The target was LRR_6 from Gemmata massiliana, possibly a single domain of the protein. Its site comprised an exposed strand near the N-terminus, the following loop and an adjacent helix.

Target sequence: MKLDVLDLSDNEIGKRGADALAASPGLESVRVLLLSGNPLRPSGVEAIVASAHLKSLQRITLPGKDIPPERQKEIRARFGSGVVVEF

Starting 90-residue minibinder: QEIVSIDMRIKSYDEETGEAEVEIEITDSNGKTRTATANIDADGNVLMFRVPYEGDDDDDDDNDILLELILKNLPFIFKLILLLIKKYKQ

Structure prediction before any mutation:
């Protein structure tokens, strides 16, 4: 069974929730991950970016408020041109 | 710190497409409850799993703990969803 879209927008997900998402092998099929409106903090965003389990992503939204523009550019490059990253 | 109940119901089923919308209510051992929705296609793939915000002034850690439990149990939750839909079609 495959999960295609995981919409967690506008929740109160912090660092612990970000770590749980990043570590979840159940998300390997996810193509769209929506995380806008969450207080992930830069550390939570970095955990998501570093995840080894988000192998199928095509689109991701992240809260960008506290992420400097140069870091946002690096994150887009890290995901590659096949993934639409929105802040 | 563990799930004590999972309640599910089919909100809608489209007989033309075979697609279903299922509402899932998850309750943890502390009595905290979270509602999620899933959209499932005719082949049993979960097209969308959404956890709506349920507005609460509680600590972010409480929200993260329940989310962590849901994510840990996603394969089991999805299996239950498919069983529910299969039973509904009979």
């Amino acid at each position: 069974m495959k999960l295609d879209v995981l919409d967690l927008s506008d929740n109160e997900i912090g660092k612990r929730g970000a770590d749980a998402l990043a570590a979840s092998p159940g998300l390997e099929s996810v193509r769209v991950l929506l995380l806008s409106g969450n207080p992930l903090r830069p550390s939570g965003v970095e955990a998501i970016v570093a995840s080894a389990h988000l192998k199928s992503l095509q689109r991701i939204t992240l809260p960008g408020k506290d992420i400097p523009p140069e870091r946002q550019k690096e994150i887009r490059a890290r995901f590659g041109s096949g993934v639409v990253v929105e802040f | 710190q563990e799930i004590v109940s999972i309640d599910m119901r089919i909100k809608s089923y489209d007989e033309e497409t075979g697609e279903a919308e299922v509402e899932i209510e998850i309750t943890d051992s502390n009595g905290k409850t979270r509602t999620a929705t899933a959209n499932i296609d005719a082949d049993g793939n979960v097209l969308m799993f959404r956890v709506p915000y349920e507005g609460d002034d509680d600590d972010d850690d409480d929200n993260d703990i329940l989310l962590e439990l849901i994510l840990k149990n996603l394969p089991f939750i999805f299996k239950l969803i498919l069983l529910l839909i299969k039973k509904y079609k009979q």

Initially, binder strand 4 paired with the target's backbone from Lys2 to Asp7, while the binder's helix lay against target Met1, Leu3 and the stretch from Ile13 to Leu21. All structures were computer models, and the effects on binding were predicted from them, not measured. Every swap was made in the binder, on the best design so far, called the reference.

Swapping phenylalanine 49 to isoleucine, glutamate 68 to tryptophan and leucine 71 to valine was predicted to be damaging. Trp68 could not keep the salt bridge to target Arg16, the shorter Val71 no longer reached target Ala20, and binder Val46 lost its backbone pairing. The starting design remained the reference.

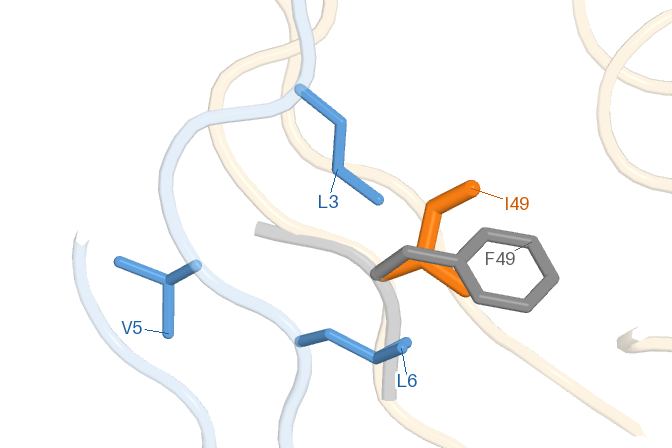
Phenylalanine 49 to isoleucine beside target Leu3, Val5 and Leu6, with the old side chain gray, the new one orange and target residues blue. Each close-up shows one of several predicted models, with close polar atoms joined by dashes; a bond that most other predictions lack is treated as absent in the text.

A design with aspartate 56 to asparagine, aspartate 64 to leucine and leucine 71 to tyrosine was far inferior by the score. It could not be placed reliably on the target. Leucine lacks the side-chain oxygens with which Asp64 could hydrogen-bond to target Gly14 and Gly17, and tyrosine may have crowded target Ala20 and Leu21.

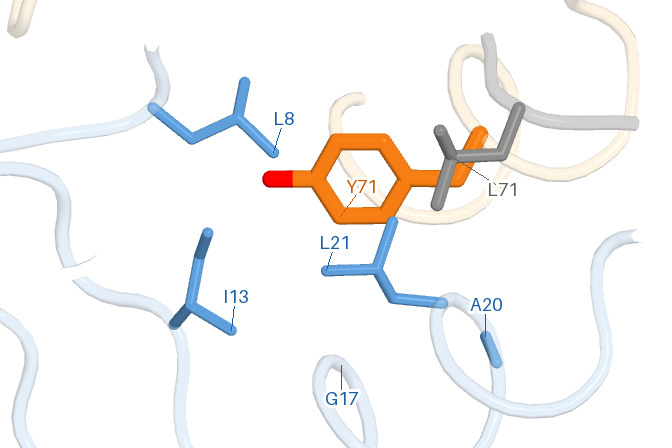
Leucine 71 to tyrosine, with target Leu8, Ile13, Gly17, Ala20 and Leu21.

Arginine 34 to glutamate, paired with leucine 74 to glutamine, underperformed badly in silico. The binding geometry was again uncertain. Arg34 had hydrogen-bonded to target Asn11, and Leu74 had grazed target Leu3 and Leu27, so either the charge reversal or the added polarity could have been responsible.

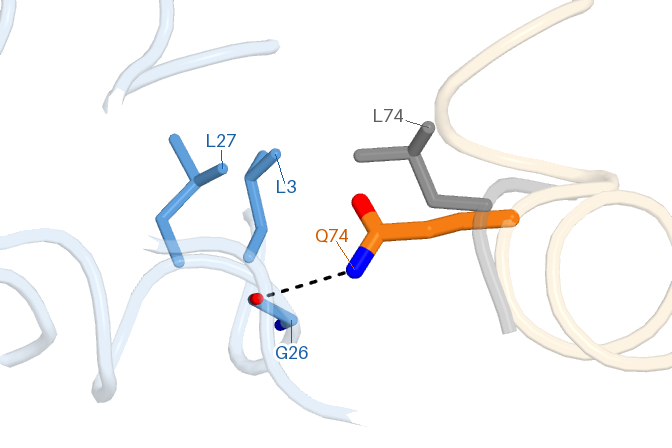
Leucine 74 to glutamine near target Leu3, Gly26 and Leu27.

With methionine 48 to leucine and phenylalanine 78 to leucine, the design was predicted to bind better and became the reference. Both leucines kept their predecessors' hydrophobic contacts, Leu48 with target Val5 and Leu78 with target Met1 and Leu3. Binder Asp60 also moved away from target Glu12, perhaps easing repulsion.

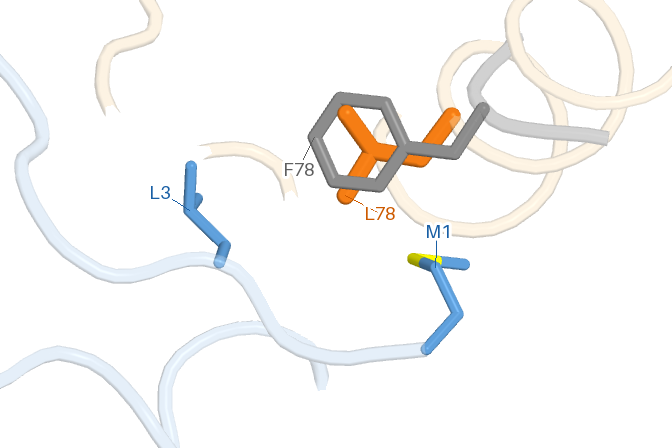
Phenylalanine 78 to leucine against target Met1 and Leu3.

Glycine 55 to proline alone was predicted to be advantageous and was carried forward. Neither residue made a lasting contact with the target. Proline restricts the backbone and may have steadied this binder loop.

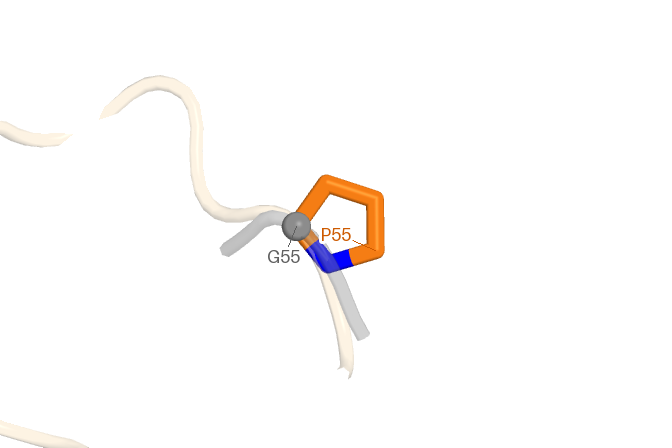
Glycine 55 to proline, with no target residue close enough to draw.

Next, threonine 37 to isoleucine and glutamate 68 to lysine gave a design predicted to bind much worse. Position 37 stayed off the interface. Lys68 gave up both the salt bridge to target Arg16 and the contact with target Ala20, and binder Leu71 lost a backbone hydrogen bond to target Ser24.

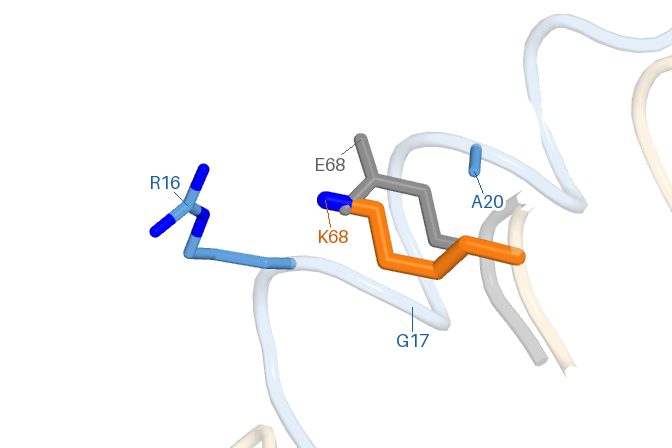
Glutamate 68 to lysine, with target Arg16, Gly17 and Ala20.

The combination of tyrosine 53 to phenylalanine, glutamate 68 to lysine and proline 75 to aspartate was predicted to be severely damaging. The ring at 53 shifted from target Asp10 to Glu12, the salt bridge to target Arg16 disappeared, and Asp75 lost proline's contact with target Gly26. No single loss could be blamed.

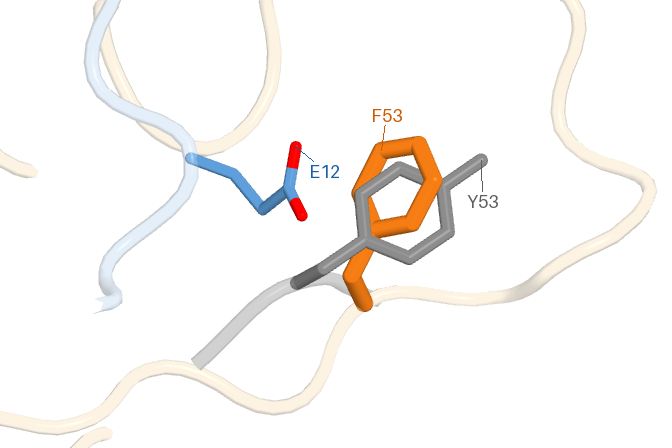
Tyrosine 53 to phenylalanine near target Glu12, with the old binder laid onto the new pose.

Tyrosine 88 to tryptophan was predicted to be tolerated, scoring about level with the reference, and was not kept. Both rings sat near the end of the binder's helix without engaging the target.

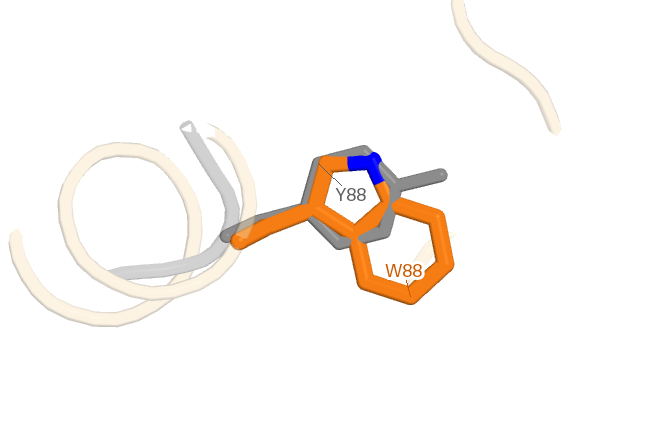
Tyrosine 88 to tryptophan, with no target residue within drawing range.

Together, proline 52 to isoleucine, tyrosine 53 to phenylalanine and leucine 78 back to phenylalanine outperformed the reference in silico and replaced it. Position 53 moved from target Asp10 to Asn11, adding a backbone hydrogen bond, and binder Asn63 also bonded to that residue. Contacts at 52 and 78 were unchanged. Removing proline may have let the loop settle differently, since Phe53 had not found this position beside Pro52.

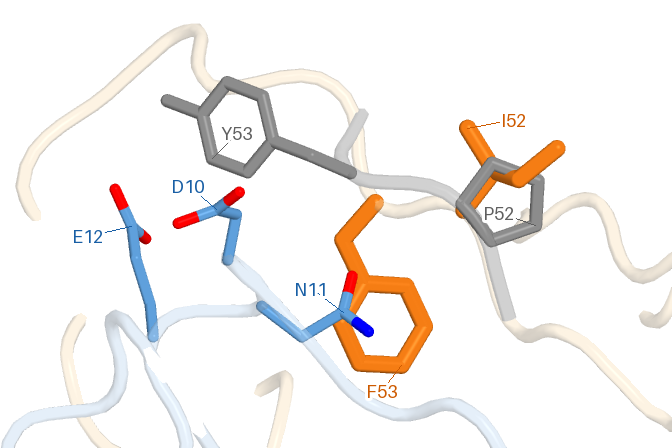
Tyrosine 53 to phenylalanine and proline 52 to isoleucine, with target Asp10, Asn11 and Glu12.

Leucine 48 to isoleucine, asparagine 63 to tyrosine and aspartate 64 to asparagine produced a design inferior by the score. Ile48 still touched target Val5, and Asn64 preserved the bonds to target Gly14 and Gly17. However, the bulky Tyr63 and binder Phe53 no longer hydrogen-bonded to target Asn11, a plausible cost.

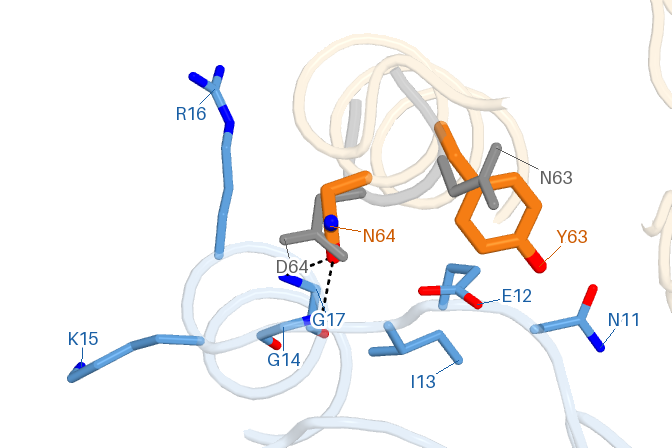
Aspartate 64 to asparagine and asparagine 63 to tyrosine, along the target from Asn11 to Gly17.

A design carrying leucine 47 to serine, isoleucine 65 to asparagine and phenylalanine 78 to tyrosine was predicted to bind worse. Ser47 kept the backbone pairing with target Val5, and Asn65 traded packing against target Arg16 for a hydrogen bond. Tyr78 lost target Leu3, possibly because its hydroxyl suited that nonpolar patch poorly.

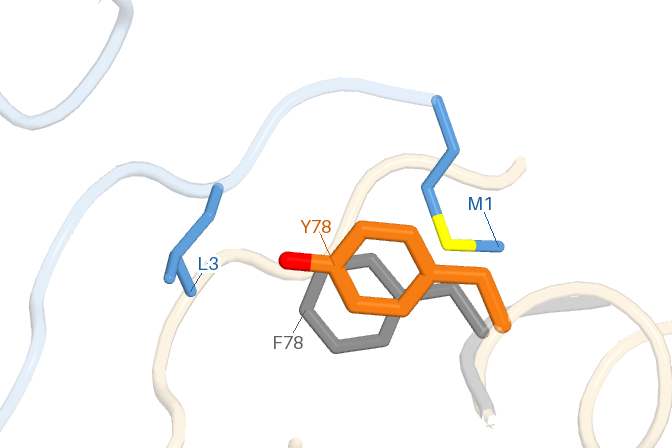
Phenylalanine 78 to tyrosine beside target Met1 and Leu3.

Swapping valine 51 to glutamate and leucine 67 to isoleucine underperformed in silico. Val51 had paired with target Asp7, rested on Leu8 and bonded to Asn11. Glu51 did none of this, perhaps because a negative charge was unwelcome between hydrophobic and acidic residues. Ile67 lost target Ile13 and Gly17, and the strand pairing shifted.

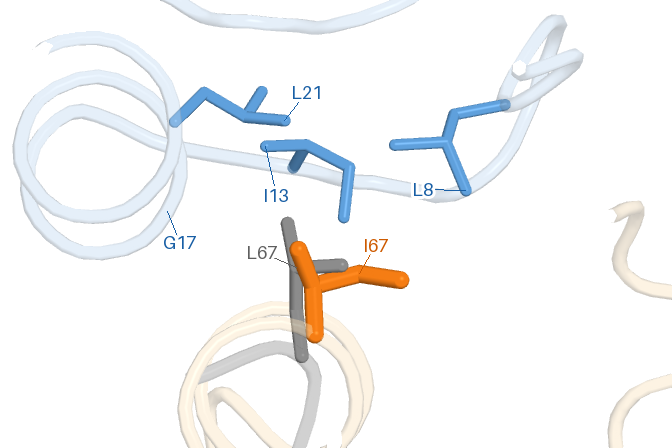
Leucine 67 to isoleucine among target Leu8, Ile13, Gly17 and Leu21.

Asparagine 39 to isoleucine, aspartate 60 to glutamate and glutamate 68 to lysine were jointly superior by the score, giving a new reference. Ile39 stayed off the interface. The longer Glu60 reached target Gly14 and formed a salt bridge with target Arg41, despite lying near target Glu12. This may have offset the bridge to target Arg16 that Lys68 again gave up.

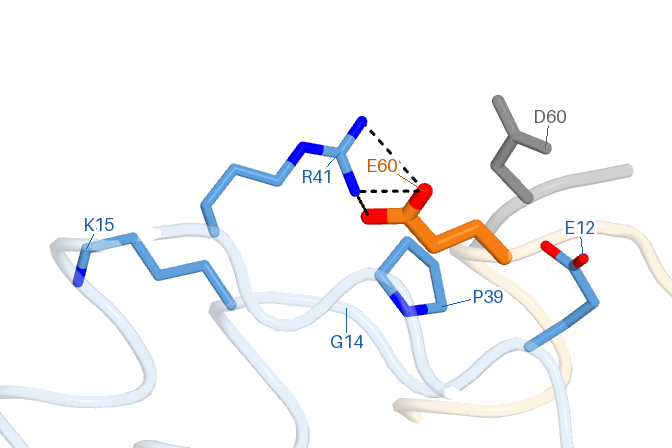
Aspartate 60 to glutamate, with target Glu12, Gly14, Lys15, Pro39 and Arg41.

Phenylalanine 49 to tryptophan, phenylalanine 53 to tyrosine and phenylalanine 78 to tyrosine were together predicted to be very damaging. Trp49 gained no contacts from its extra bulk. Tyr53 lost target Ile13 and the backbone bond to target Asn11, while Tyr78 again missed target Leu3.

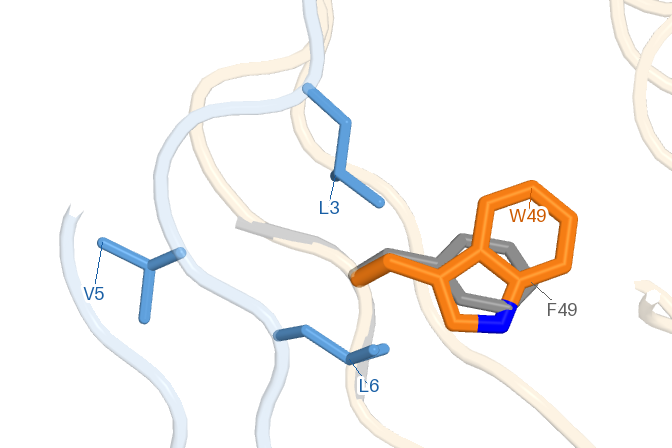
Phenylalanine 49 to tryptophan beside target Leu3, Val5 and Leu6.

On its own, valine 46 to threonine was predicted to bind far worse. Backbone pairing with target Lys2 and Asp4 survived, as did packing against target Leu3, but contact with target Met1 was lost. Threonine puts a hydroxyl in place of one of valine's methyls, which suggested that this spot needed a fully nonpolar side chain.

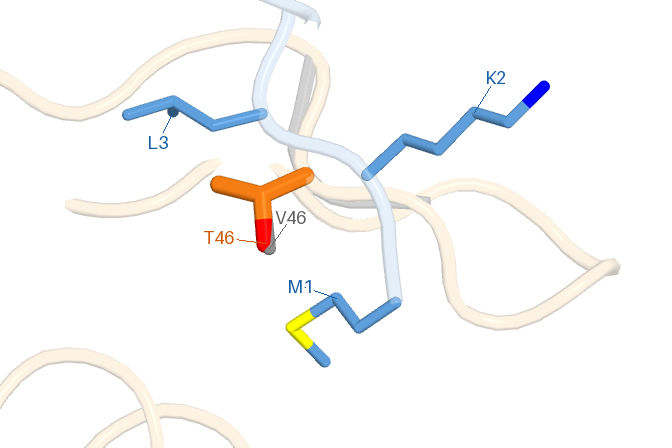
Valine 46 to threonine, with target Met1, Lys2 and Leu3.

Three reversions, leucine 48 to methionine, phenylalanine 53 to tyrosine and phenylalanine 78 to leucine, left the design far inferior by the score. Met48 still met target Val5, but Tyr53 again lost target Ile13 and the bond to target Asn11. Leu78, part of an earlier improvement, now fell short of target Leu3, so its fit seemed to depend on context.

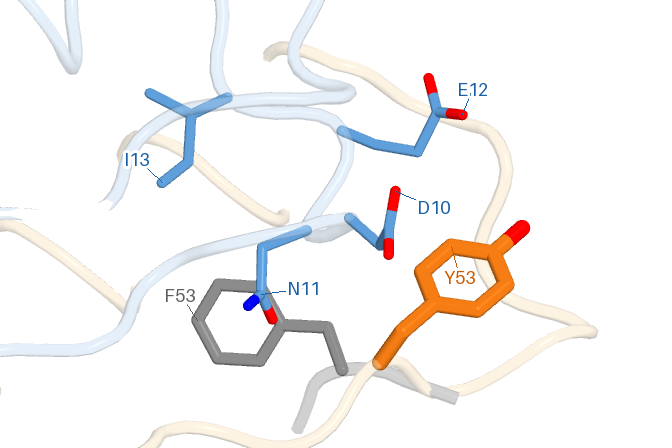
Phenylalanine 53 to tyrosine near target Asp10, Asn11, Glu12 and Ile13.

Aspartate 62 to glutamate, phenylalanine 76 to tyrosine and isoleucine 81 to alanine outperformed the reference in silico and were kept. None of these helix positions engaged the target before or after, so the contacts did not explain the gain.

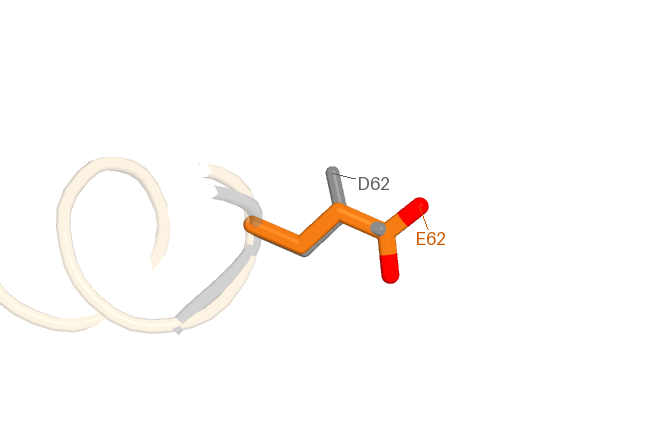
Aspartate 62 to glutamate, with no target residue near enough to show.

That design was the best overall, predicted to bind far better than the start, with a confidently modelled interface.

Final sequence: QEIVSIDMRIKSYDEETGEAEVEIEITDSNGKTRTATAIIDADGNVLLFRVIFEPDDDDEDENDILLKLILKNLPYIFKLALLLIKKYKQ

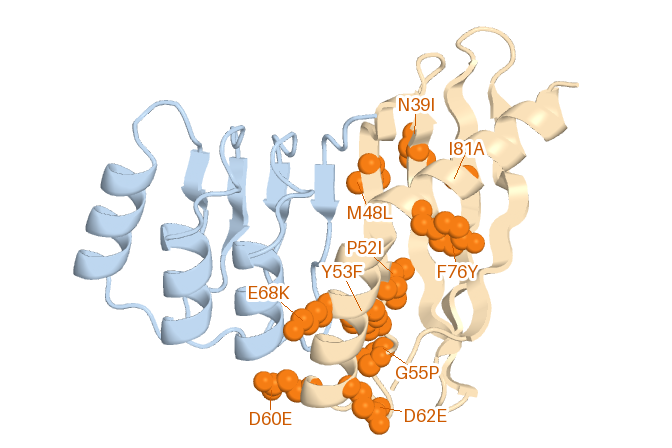
The final complex, with the target pale blue, the binder pale orange and side chains that differ from the start as orange spheres.

The predictions favored a binder strand, residues 46 to 51, paired with the target's exposed strand and backed by nonpolar side chains. Val46 had the clearest support, covering target Met1 and Leu3 alongside Phe78 and Leu82. Binder Leu48, Phe49 and Val51 covered target Val5, Leu6 and Leu8, while Leu67 and Leu71 met the target's helix.

Around this core, the models favored binder Phe53, preceded by Ile52, and Asn63 against target Asn11, plus a small hydrogen-bond acceptor at 64 for the backbone of target Gly14 and Gly17. Binder Arg50 and Glu60 supplied opposite charges to target Asp7 and Arg41, and proline helped at 55. The predictions argued against a hydroxyl at 46 and, less firmly because the swaps came in groups, against tyrosine at 78, a return to tyrosine at 53, a charge at 51, and giving up the salt bridge to target Arg16 without a replacement.